Designing a minibinder for a retrotransposon gag domain protein

The starting design is an 89-residue minibinder that rests on a mostly helical patch of its target, a retrotransposon gag domain-containing protein from Cucujiformia. All structures and binding outcomes here are computed, not measured in the lab.

Target: MEKLLVDLVQAIKSNKPTPDQVNLPVFHPKTDDAAKWLQQVETIKTEFQWSDVELLVRLGHFLVQGVRGWYDNWSPEVRDWNTFKREFADAFQPRRNLGRLLIEAANYDSCTCNTYNNYVHKKVALLRNLRVTWKENDLVELVVHGIKENYVKTRR

Starting binder: SISFTKKNFSRKRLMRWLRKAGIPDEERISVVFIIKQIFKAKSEEERQALIEEVKRVIASHPRYPNPKVTVDGDNVTIELYPVPASQIN

Predicted complex (target, then binder):
């Protein structure tokens, strides 16, 4: 309480814009990607050099309905931006559909790509989106085995 | 330079050689994959298109704007011709 109050007073004394003044993006839970929204807010936080307290005190204005309710009841052991990011993502991106992402990455082949280089870049991006740190040899193996020889010959 | 045939082709050896040359990992994987397709090519037209594609991938690295890729019978050779750092910019 006392530490948070001191931080709030110091934020008010600053002449930099507040989150309310810079029109932060509103998070729409049915249509928005939580990770992307967090990145957008973090970019703006860094640009205006907001402290964690300055941002978190005002963030509820950009959260709607059930997300706002979650935020109003959010009671972390440590109230900082990194903790908010982790717990917000856990709450509103629990179905990143790892199974769907795995199936998409595994089934992607070169049928829609006009060059093998474009195939490789897209395949690697899909594999890295699984948040796995791939060993180099494993990544190469997954890319190489993701192409069906018959489709490659037909499409070239 | 590095050379290999279909029989002695090693993805690890090519990846390591490209890494020592400073080629980024996605481009290294592209080179390995395209070379495997060169060994599978059924026509000279397809082979030449693949040769040009692998050359473009390597040439995206500013140090190696003019790589050579040659196919002589069963043998594929990649030659890199680095430019001095002072000429990159």
């Amino acid at each position: 309480m006392e530490k948070l109050l001191v931080d709030l007073v110091q934020a008010i004394k600053s002449n930099k814009p507040t989150p309310d003044q810079v029109n932060l993006p509103v998070f729409h839970p049915k249509t928005d990607d939580a990770a992307k929204w967090l990145q957008q807010v973090e970019t703006i936080k860094t640009e205006f050099q907001w402290s964690d307290v300055e941002l978190l005190v005002r963030l509820g204005h950009f959260l709607v309905q059930g997300v706002r309710g979650w935020y109003d009841n959010w009671s972390p052991e440590v109230r900082d931006w990194n903790t908010f990011k982790r717990e917000f993502a856990d709450a509103f991106q629990p179905r990143r559909n790892l199974g769907r992402l795995l199936i998409e990455a595994a089934n992607y082949d070169s049928c829609t790509c006009n060059t093998y280089n474009n195939y490789v870049h897209k395949k690697v991006a899909l594999l890295r989106n699984l948040r796995v740190t791939w060993k180099e040899n494993d990544l190469v193996e997954l890319v190489v085995h993701g192409i069906k020889e018959n489709y490659v010959k037909t499409r070239r | 330079s590095i050379s290999f045939t279909k029989k002695n082709f090693s993805r690890k050896r090519l990846m390591r050689w490209l890494r020592k040359a400073g080629i980024p990992d996605e481009e290294r994987i592209s080179v390995v994959f395209i070379i495997k397709q060169i060994f599978k090519a059924k026509s000279e037209e397809e082979r030449q298109a693949l040769i040009e594609e692998v050359k473009r991938v390597i040439a995206s690295h500013p140090r190696y704007p003019n790589p050579k890729v040659t196919v002589d019978g069963d043998n594929v050779t990649i030659e890199l011709y680095p430019v001095p750092a002072s000429q990159i910019n």

The binder's second helix supplies most of the interface. Its I29 and F33 lie against a hydrophobic stretch that includes target V120, V140 and V144, while D25, E26, R28 and K40 form salt bridges around it. The first helix reaches target E136 and V140, and the third covers target Y116 and N117. Each trial changes the working design, the best binder so far.

Trial 1. What happens with E to P at position 26, S to F at 30 and F to A at 33? Prediction: binding is reduced, and the changes are dropped. No reliable pose emerges. The binder gives up side chains that bond to target R128 and N117, along with a buried ring, and proline may disturb the helix. Any of these could be responsible.

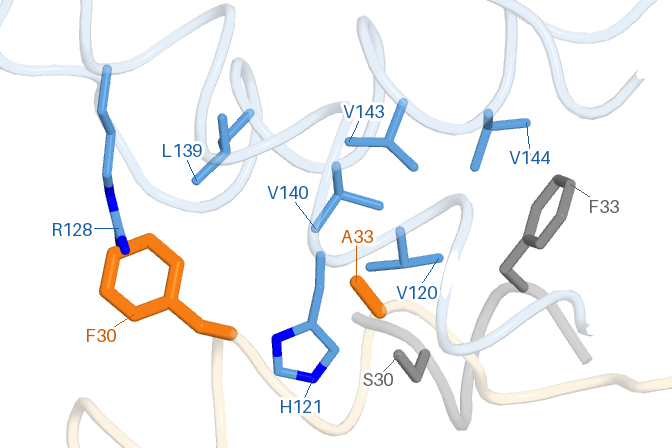
F to A at 33 and S to F at 30, overlaid on the earlier pose near target V120 and V144, with old side chains gray, new ones orange and target residues blue. In every panel, a dashed line is a polar contact in that particular model; the text follows the consensus of the predictions, so the two can differ.

Trial 2. What about D to Q at position 25, R to E at 56 and N to V at 75? Prediction: this is expected to reduce affinity, so the starting design stays. Binder D25 pairs with target R128, whereas the other two positions have no steady contact. The variant cannot be placed with confidence, leaving the cause open.

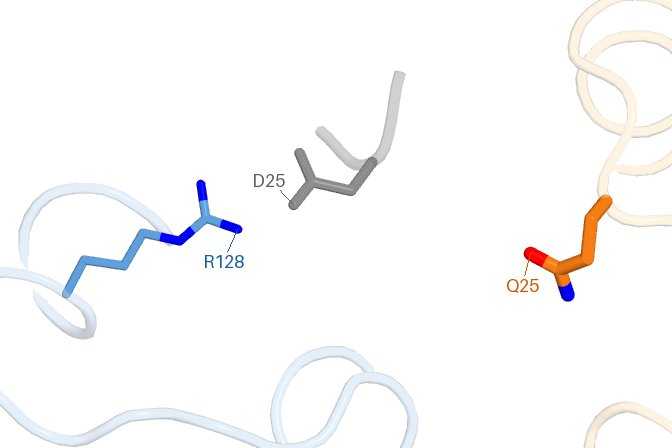
D to Q at 25, overlaid on the earlier pose beside target R128.

Trial 3. How do E to L at position 26, L to Y at 50 and E to S at 53 fare? Prediction: they weaken binding and are not kept. The pose is uncertain. Leucine cannot keep the salt bridge to target R128, and serine may be too short to reach the backbone of target Y116 and N117 as binder E53 does.

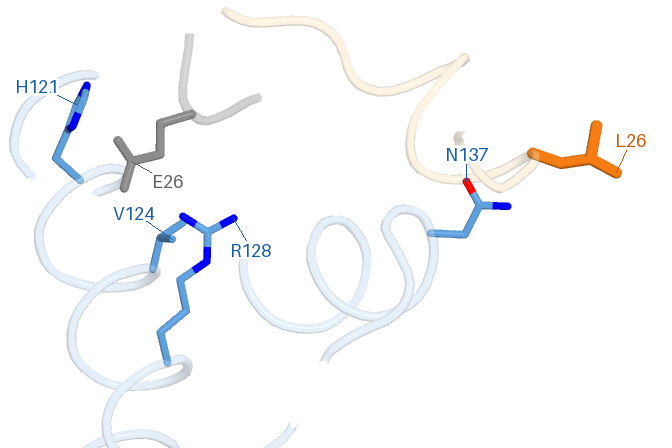
E to L at 26, overlaid on the earlier pose near target H121, V124 and R128.

Trial 4. What follows from I to W at position 34, Q to I at 37 and K to N at 40? Prediction: the set is harmful and is left behind. There is no dependable pose to inspect. Reshaping two side chains beside target Y116 may spoil the fit, and asparagine lacks the charge to pair with target E149.

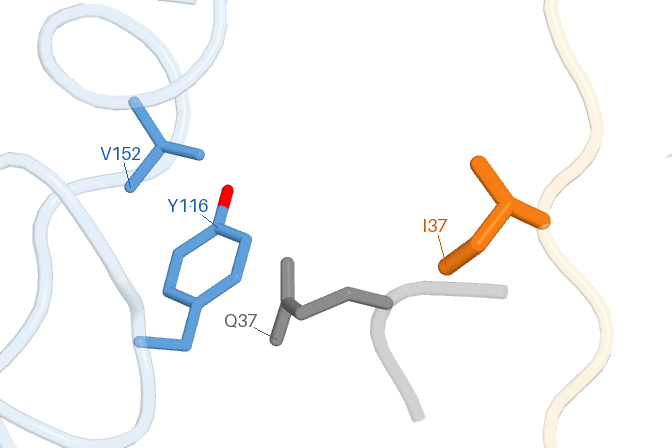
Q to I at 37, overlaid on the earlier pose near target Y116 and V152.

Trial 5. What about F to V at position 33, K to R at 36 and E to R at 46? Prediction: affinity is expected to be greatly enhanced, and this becomes the working design. Binder V33 still meets target Y116, V120 and I147, though no longer Y119 or V144. Binder R36 keeps the contact with target V144, and position 46, previously unengaged, now hydrogen bonds to target Y116. A compact hydrophobic residue may seat the helix better while the long arginine adds an anchor, but their contributions cannot be separated.

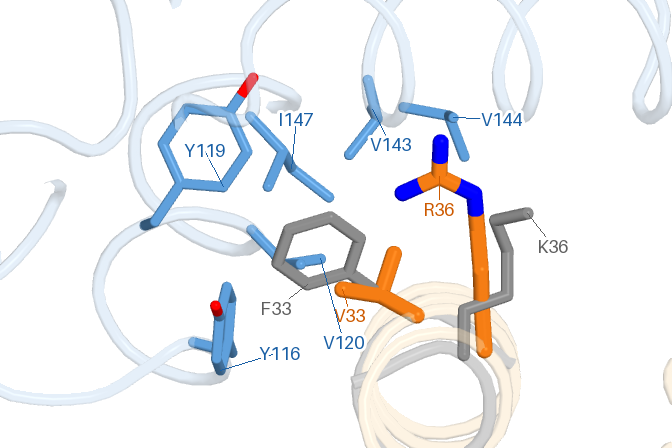
F to V at 33 and K to R at 36, with target Y116, V120, V144 and I147.

Trial 6. How does the binder respond to E to L at position 26, R to M at 28 and R to K at 46? Prediction: binding is sharply reduced, and the changes are discarded. Salt bridges to target R128 and E136 disappear, as does the hydrogen bond from position 46. The binder moves to another surface, around target P25, suggesting that these polar contacts help specify where it sits.

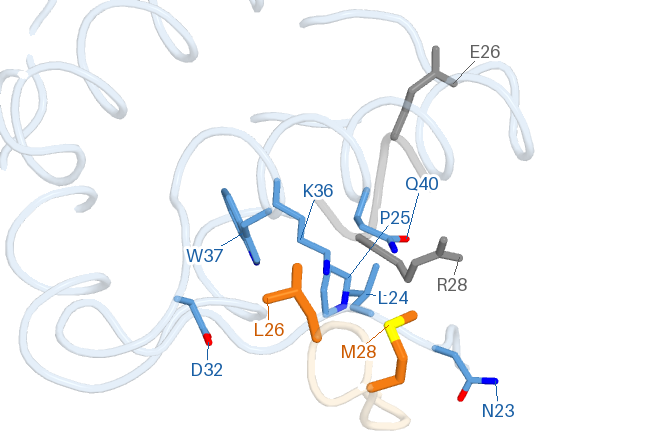
E to L at 26 and R to M at 28 near target N23, P25 and W37, with the old binder overlaid on the new pose.

Trial 7. What do D to Q at position 25 and Y to I at 81 do? Prediction: they strengthen binding, and both join the working design. Binder Q25 trades a salt bridge with target R128 for hydrogen bonds to both R128 and E136. An amide can donate and accept, which plausibly suits these opposite charges. Binder I34 also settles against target Y116. Position 81 makes no steady contact, though an indirect effect is possible.

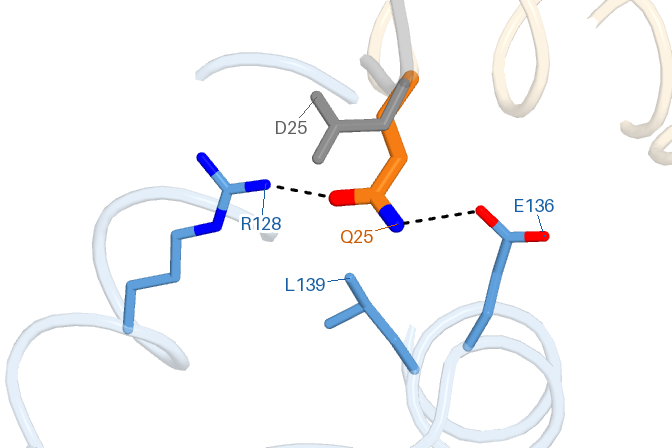
D to Q at 25, with target R128, E136 and L139.

Trial 8. What about R to K at position 11 and Q to E at 25? Prediction: binding is essentially unchanged, so the working design stands. Binder position 11 shifts from target V144 to V140. Binder E25 pairs with target R128 but lies near the negative target E136, so attraction and repulsion may cancel. Binder K40 also loses its salt bridge.

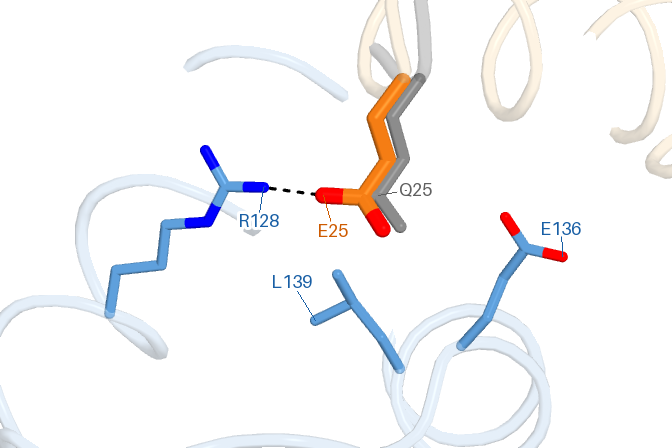
Q to E at 25, with target R128 and E136.

Trial 9. What comes of I to V at position 29 and R to M at 46? Prediction: the pair is very harmful and is dropped. No convincing pose remains. Valine may underfill the space binder I29 occupies among target V120, L139, V140 and V143, and methionine cannot reproduce arginine's hydrogen bond to target Y116.

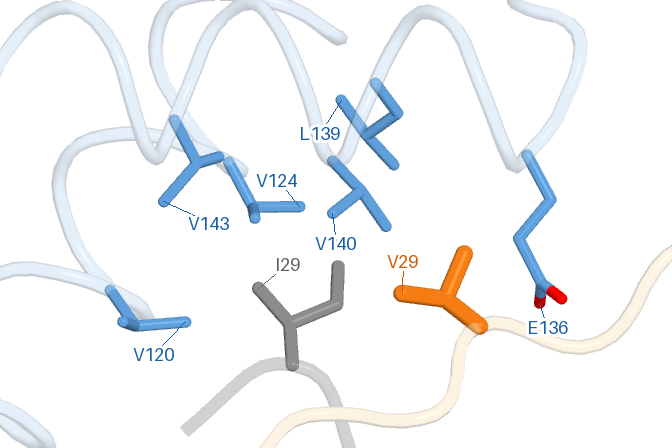
I to V at 29, overlaid on the earlier pose among target V120, L139, V140 and V143.

Trial 10. How about Q to W at position 37, L to A at 50 and V to M at 57? Prediction: affinity is expected to fall steeply, and nothing is kept. In the working design, Q37 hydrogen bonds to target Y116, L50 leans on that tyrosine, and V57 meets target N117. The variant's placement is unreliable, but crowding at 37 or 57 and a gap at 50 are plausible causes.

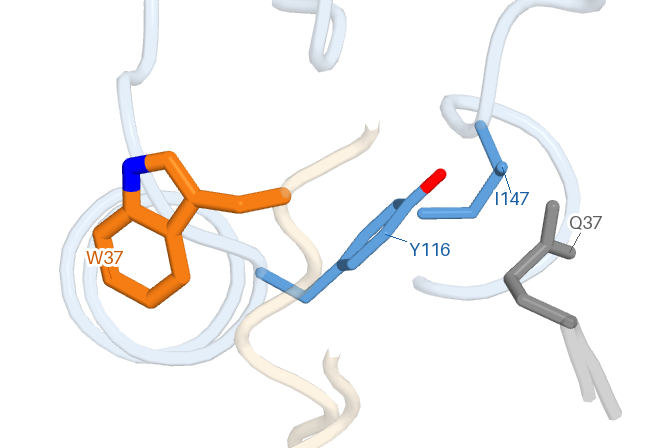
Q to W at 37, overlaid on the earlier pose near target Y116 and I147.

Trial 11. What happens with M to V at position 15 and E to R at 53? Prediction: binding is much weaker, and the working design stays. Binder V15 retains target E136 but loses V140. Binder R53 abandons the backbone of target Y116 and N117 and only grazes target L5 as the pose shifts. Arginine probably cannot replace glutamate as a hydrogen bond acceptor there.

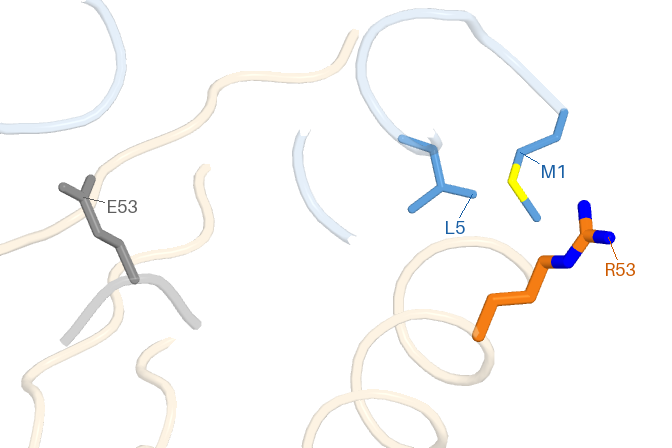
E to R at 53 near target M1 and L5, with the old binder overlaid on the new pose.

Trial 12. What about R to Q at position 19, K to M at 40 and R to N at 46? Prediction: the changes are roughly harmless, but are not adopted. Salt bridges to target E136 and E149 vanish, along with a hydrogen bond to target Y116. These contacts appear dispensable, which cautions against crediting binder R46 alone for trial 5.

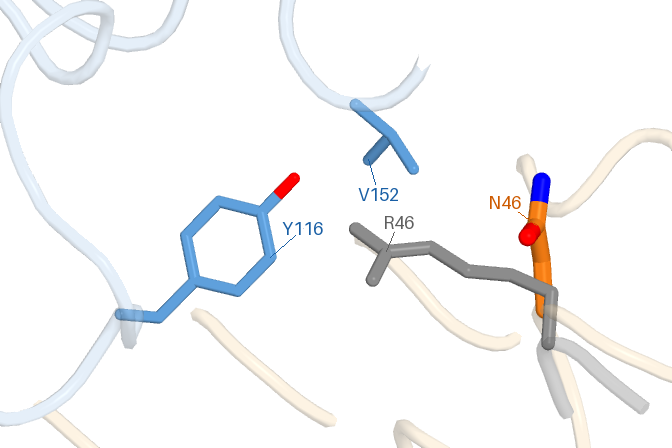
R to N at 46, with target Y116 and V152.

Trial 13. How do K to E at position 40, R to I at 46 and E to F at 53 fare? Prediction: they greatly weaken binding and are rejected. No trustworthy pose is found. Since binder positions 40 and 46 tolerate change in trial 12, suspicion falls on losing the hydrogen bonds of binder E53, though the new E40 could also repel target E149.

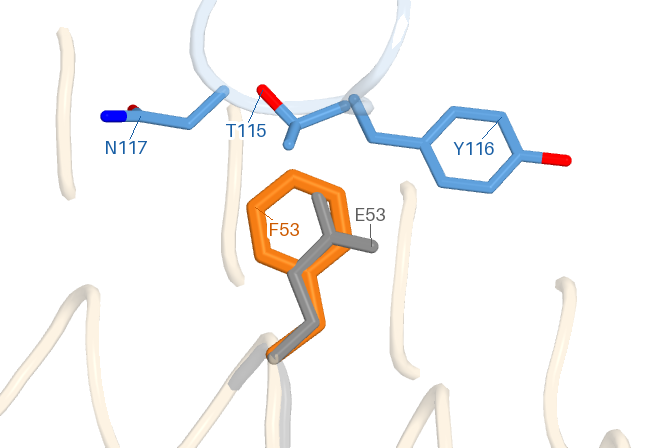
E to F at 53, overlaid on the earlier pose near target T115, Y116 and N117.

Trial 14. What do L to V at position 50 and V to I at 57 do? Prediction: binding is strongly reduced, and neither is kept. Binder V50 scarcely reaches target Y116, while I57 still meets target N117. Elsewhere, binder E26 and V33 gain contacts as M15, I29 and S30 lose some. Small differences in shape seem to disturb packing across the interface.

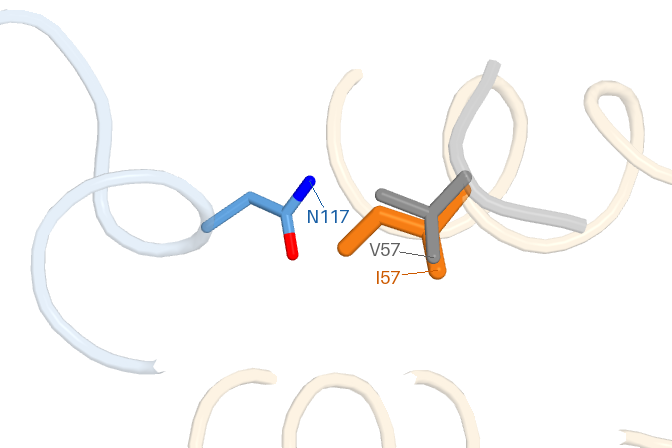
V to I at 57, with target N117.

Trial 15. What follows from E to P at position 26 and Q to I at 37? Prediction: a large loss of affinity is expected, so both are dropped. The binder has no clear placement. Neither new side chain can maintain the polar bonds to target R128 and Y116, and proline may also distort the second helix.

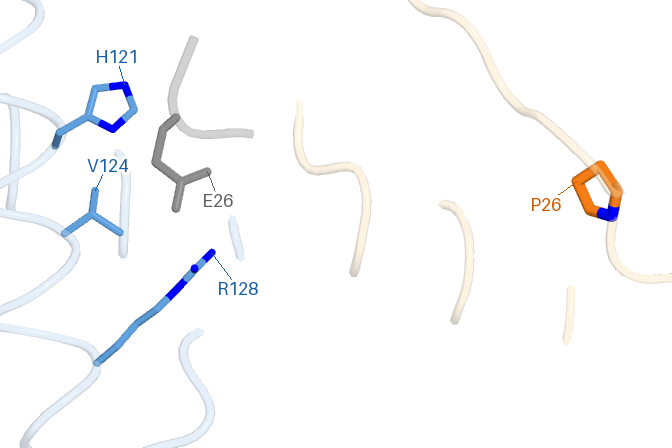
E to P at 26, overlaid on the earlier pose near target H121, V124 and R128.

Trial 16. What about E to N at position 26, I to T at 29 and E to N at 53? Prediction: the combination is very harmful and is set aside. The pose is again uncertain. Threonine brings a hydroxyl to a hydrophobic patch, and the shorter, neutral asparagines probably miss the glutamates' bonds to target R128, Y116 and N117.

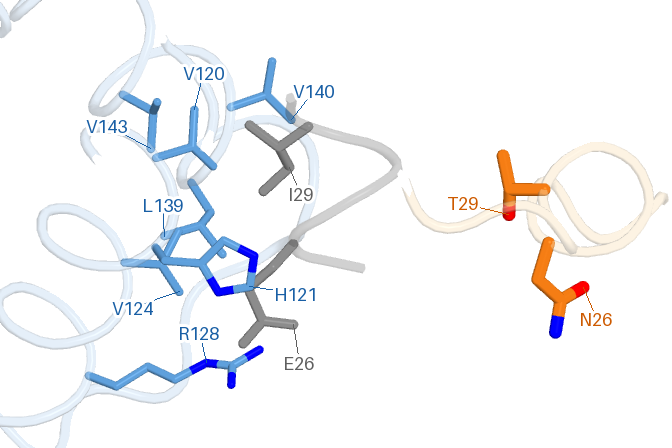
I to T at 29 and E to N at 26, overlaid on the earlier pose near target V120, R128 and V140.

Trial 17. How does the binder respond to S to E at position 30 and E to Y at 53? Prediction: binding is greatly reduced, and the working design holds. Both new residues still hydrogen bond to target N117 and now reach target R156. However, binder E27 and Q37 lose hydrogen bonds to target H121 and Y116, and binder V33 leaves target V120. Those losses may outweigh the gains, but the contacts do not clearly explain so large a drop.

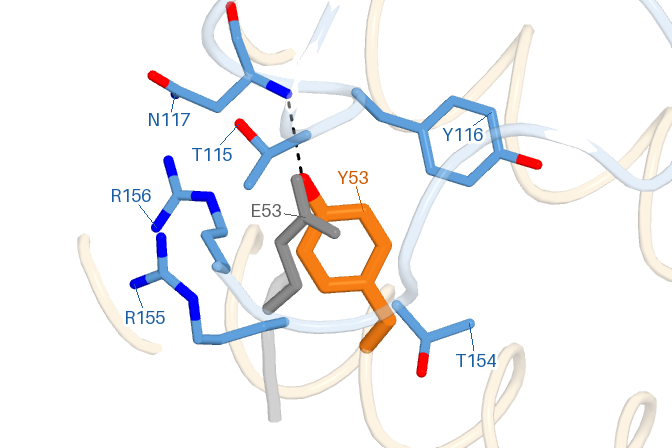
E to Y at 53, with target Y116, N117, T154 and R156.

Trial 18. What comes of Q to M at position 37 and E to D at 53? Prediction: binding is far weaker, and neither carries forward. The complex cannot be modelled reliably. Aspartate keeps the charge but may fall short of the target backbone, while methionine gives up the amide that bonds to target Y116.

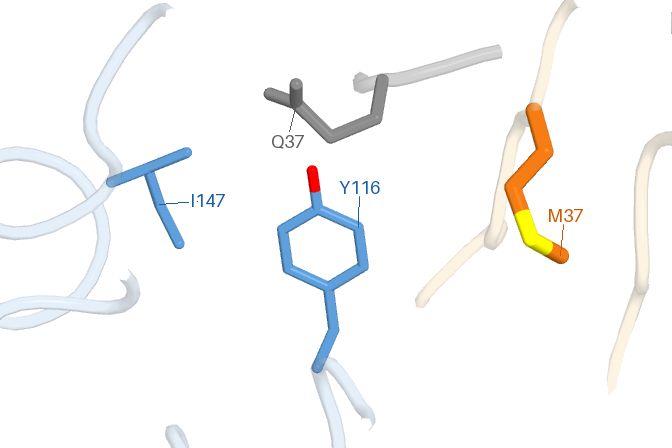
Q to M at 37, overlaid on the earlier pose near target Y116 and I147.

The best design overall comes from trial 7. It carries D to Q at 25, F to V at 33, K to R at 36, E to R at 46 and Y to I at 81. Its interface is modelled with confidence, and predicted binding is greatly improved over the start.

Final binder: SISFTKKNFSRKRLMRWLRKAGIPQEERISVVVIIRQIFKAKSEERRQALIEEVKRVIASHPRYPNPKVTVDGDNVTIELIPVPASQIN

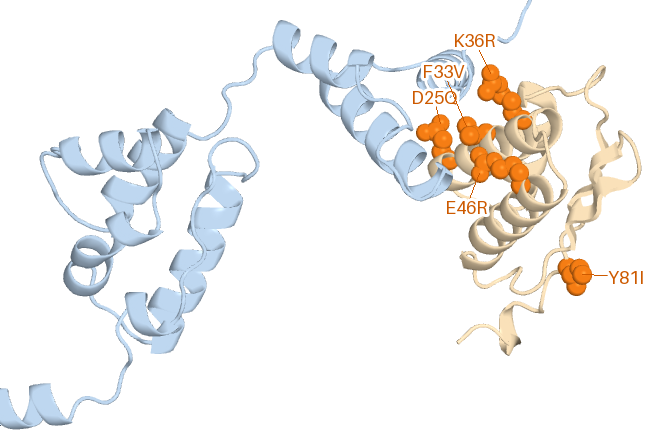
The whole final complex, with the target pale blue, the binder pale orange and side chains that differ from the start as orange spheres.

What does this target want? The predictions favor a hydrophobic center, with isoleucine at binder position 29 and compact valine at 33 against the patch around target V120. Around target Y116 and N117, they favor binder S30, Q37, L50, V57 and especially E53, a hydrogen bond acceptor long enough to reach the backbone. Near target R128 and E136, they favor glutamate at binder position 26, arginine at 28 and glutamine or glutamate at 25. Binder positions 11, 19, 40 and 46 look more forgiving.

The predictions argue against shortening binder M15, I29 or L50, enlarging S30, or putting a hydrophobic residue at 37. Every variant replacing binder E26 or E53 also has weaker predicted binding. Because the changes always come in groups, each of these preferences remains an inference.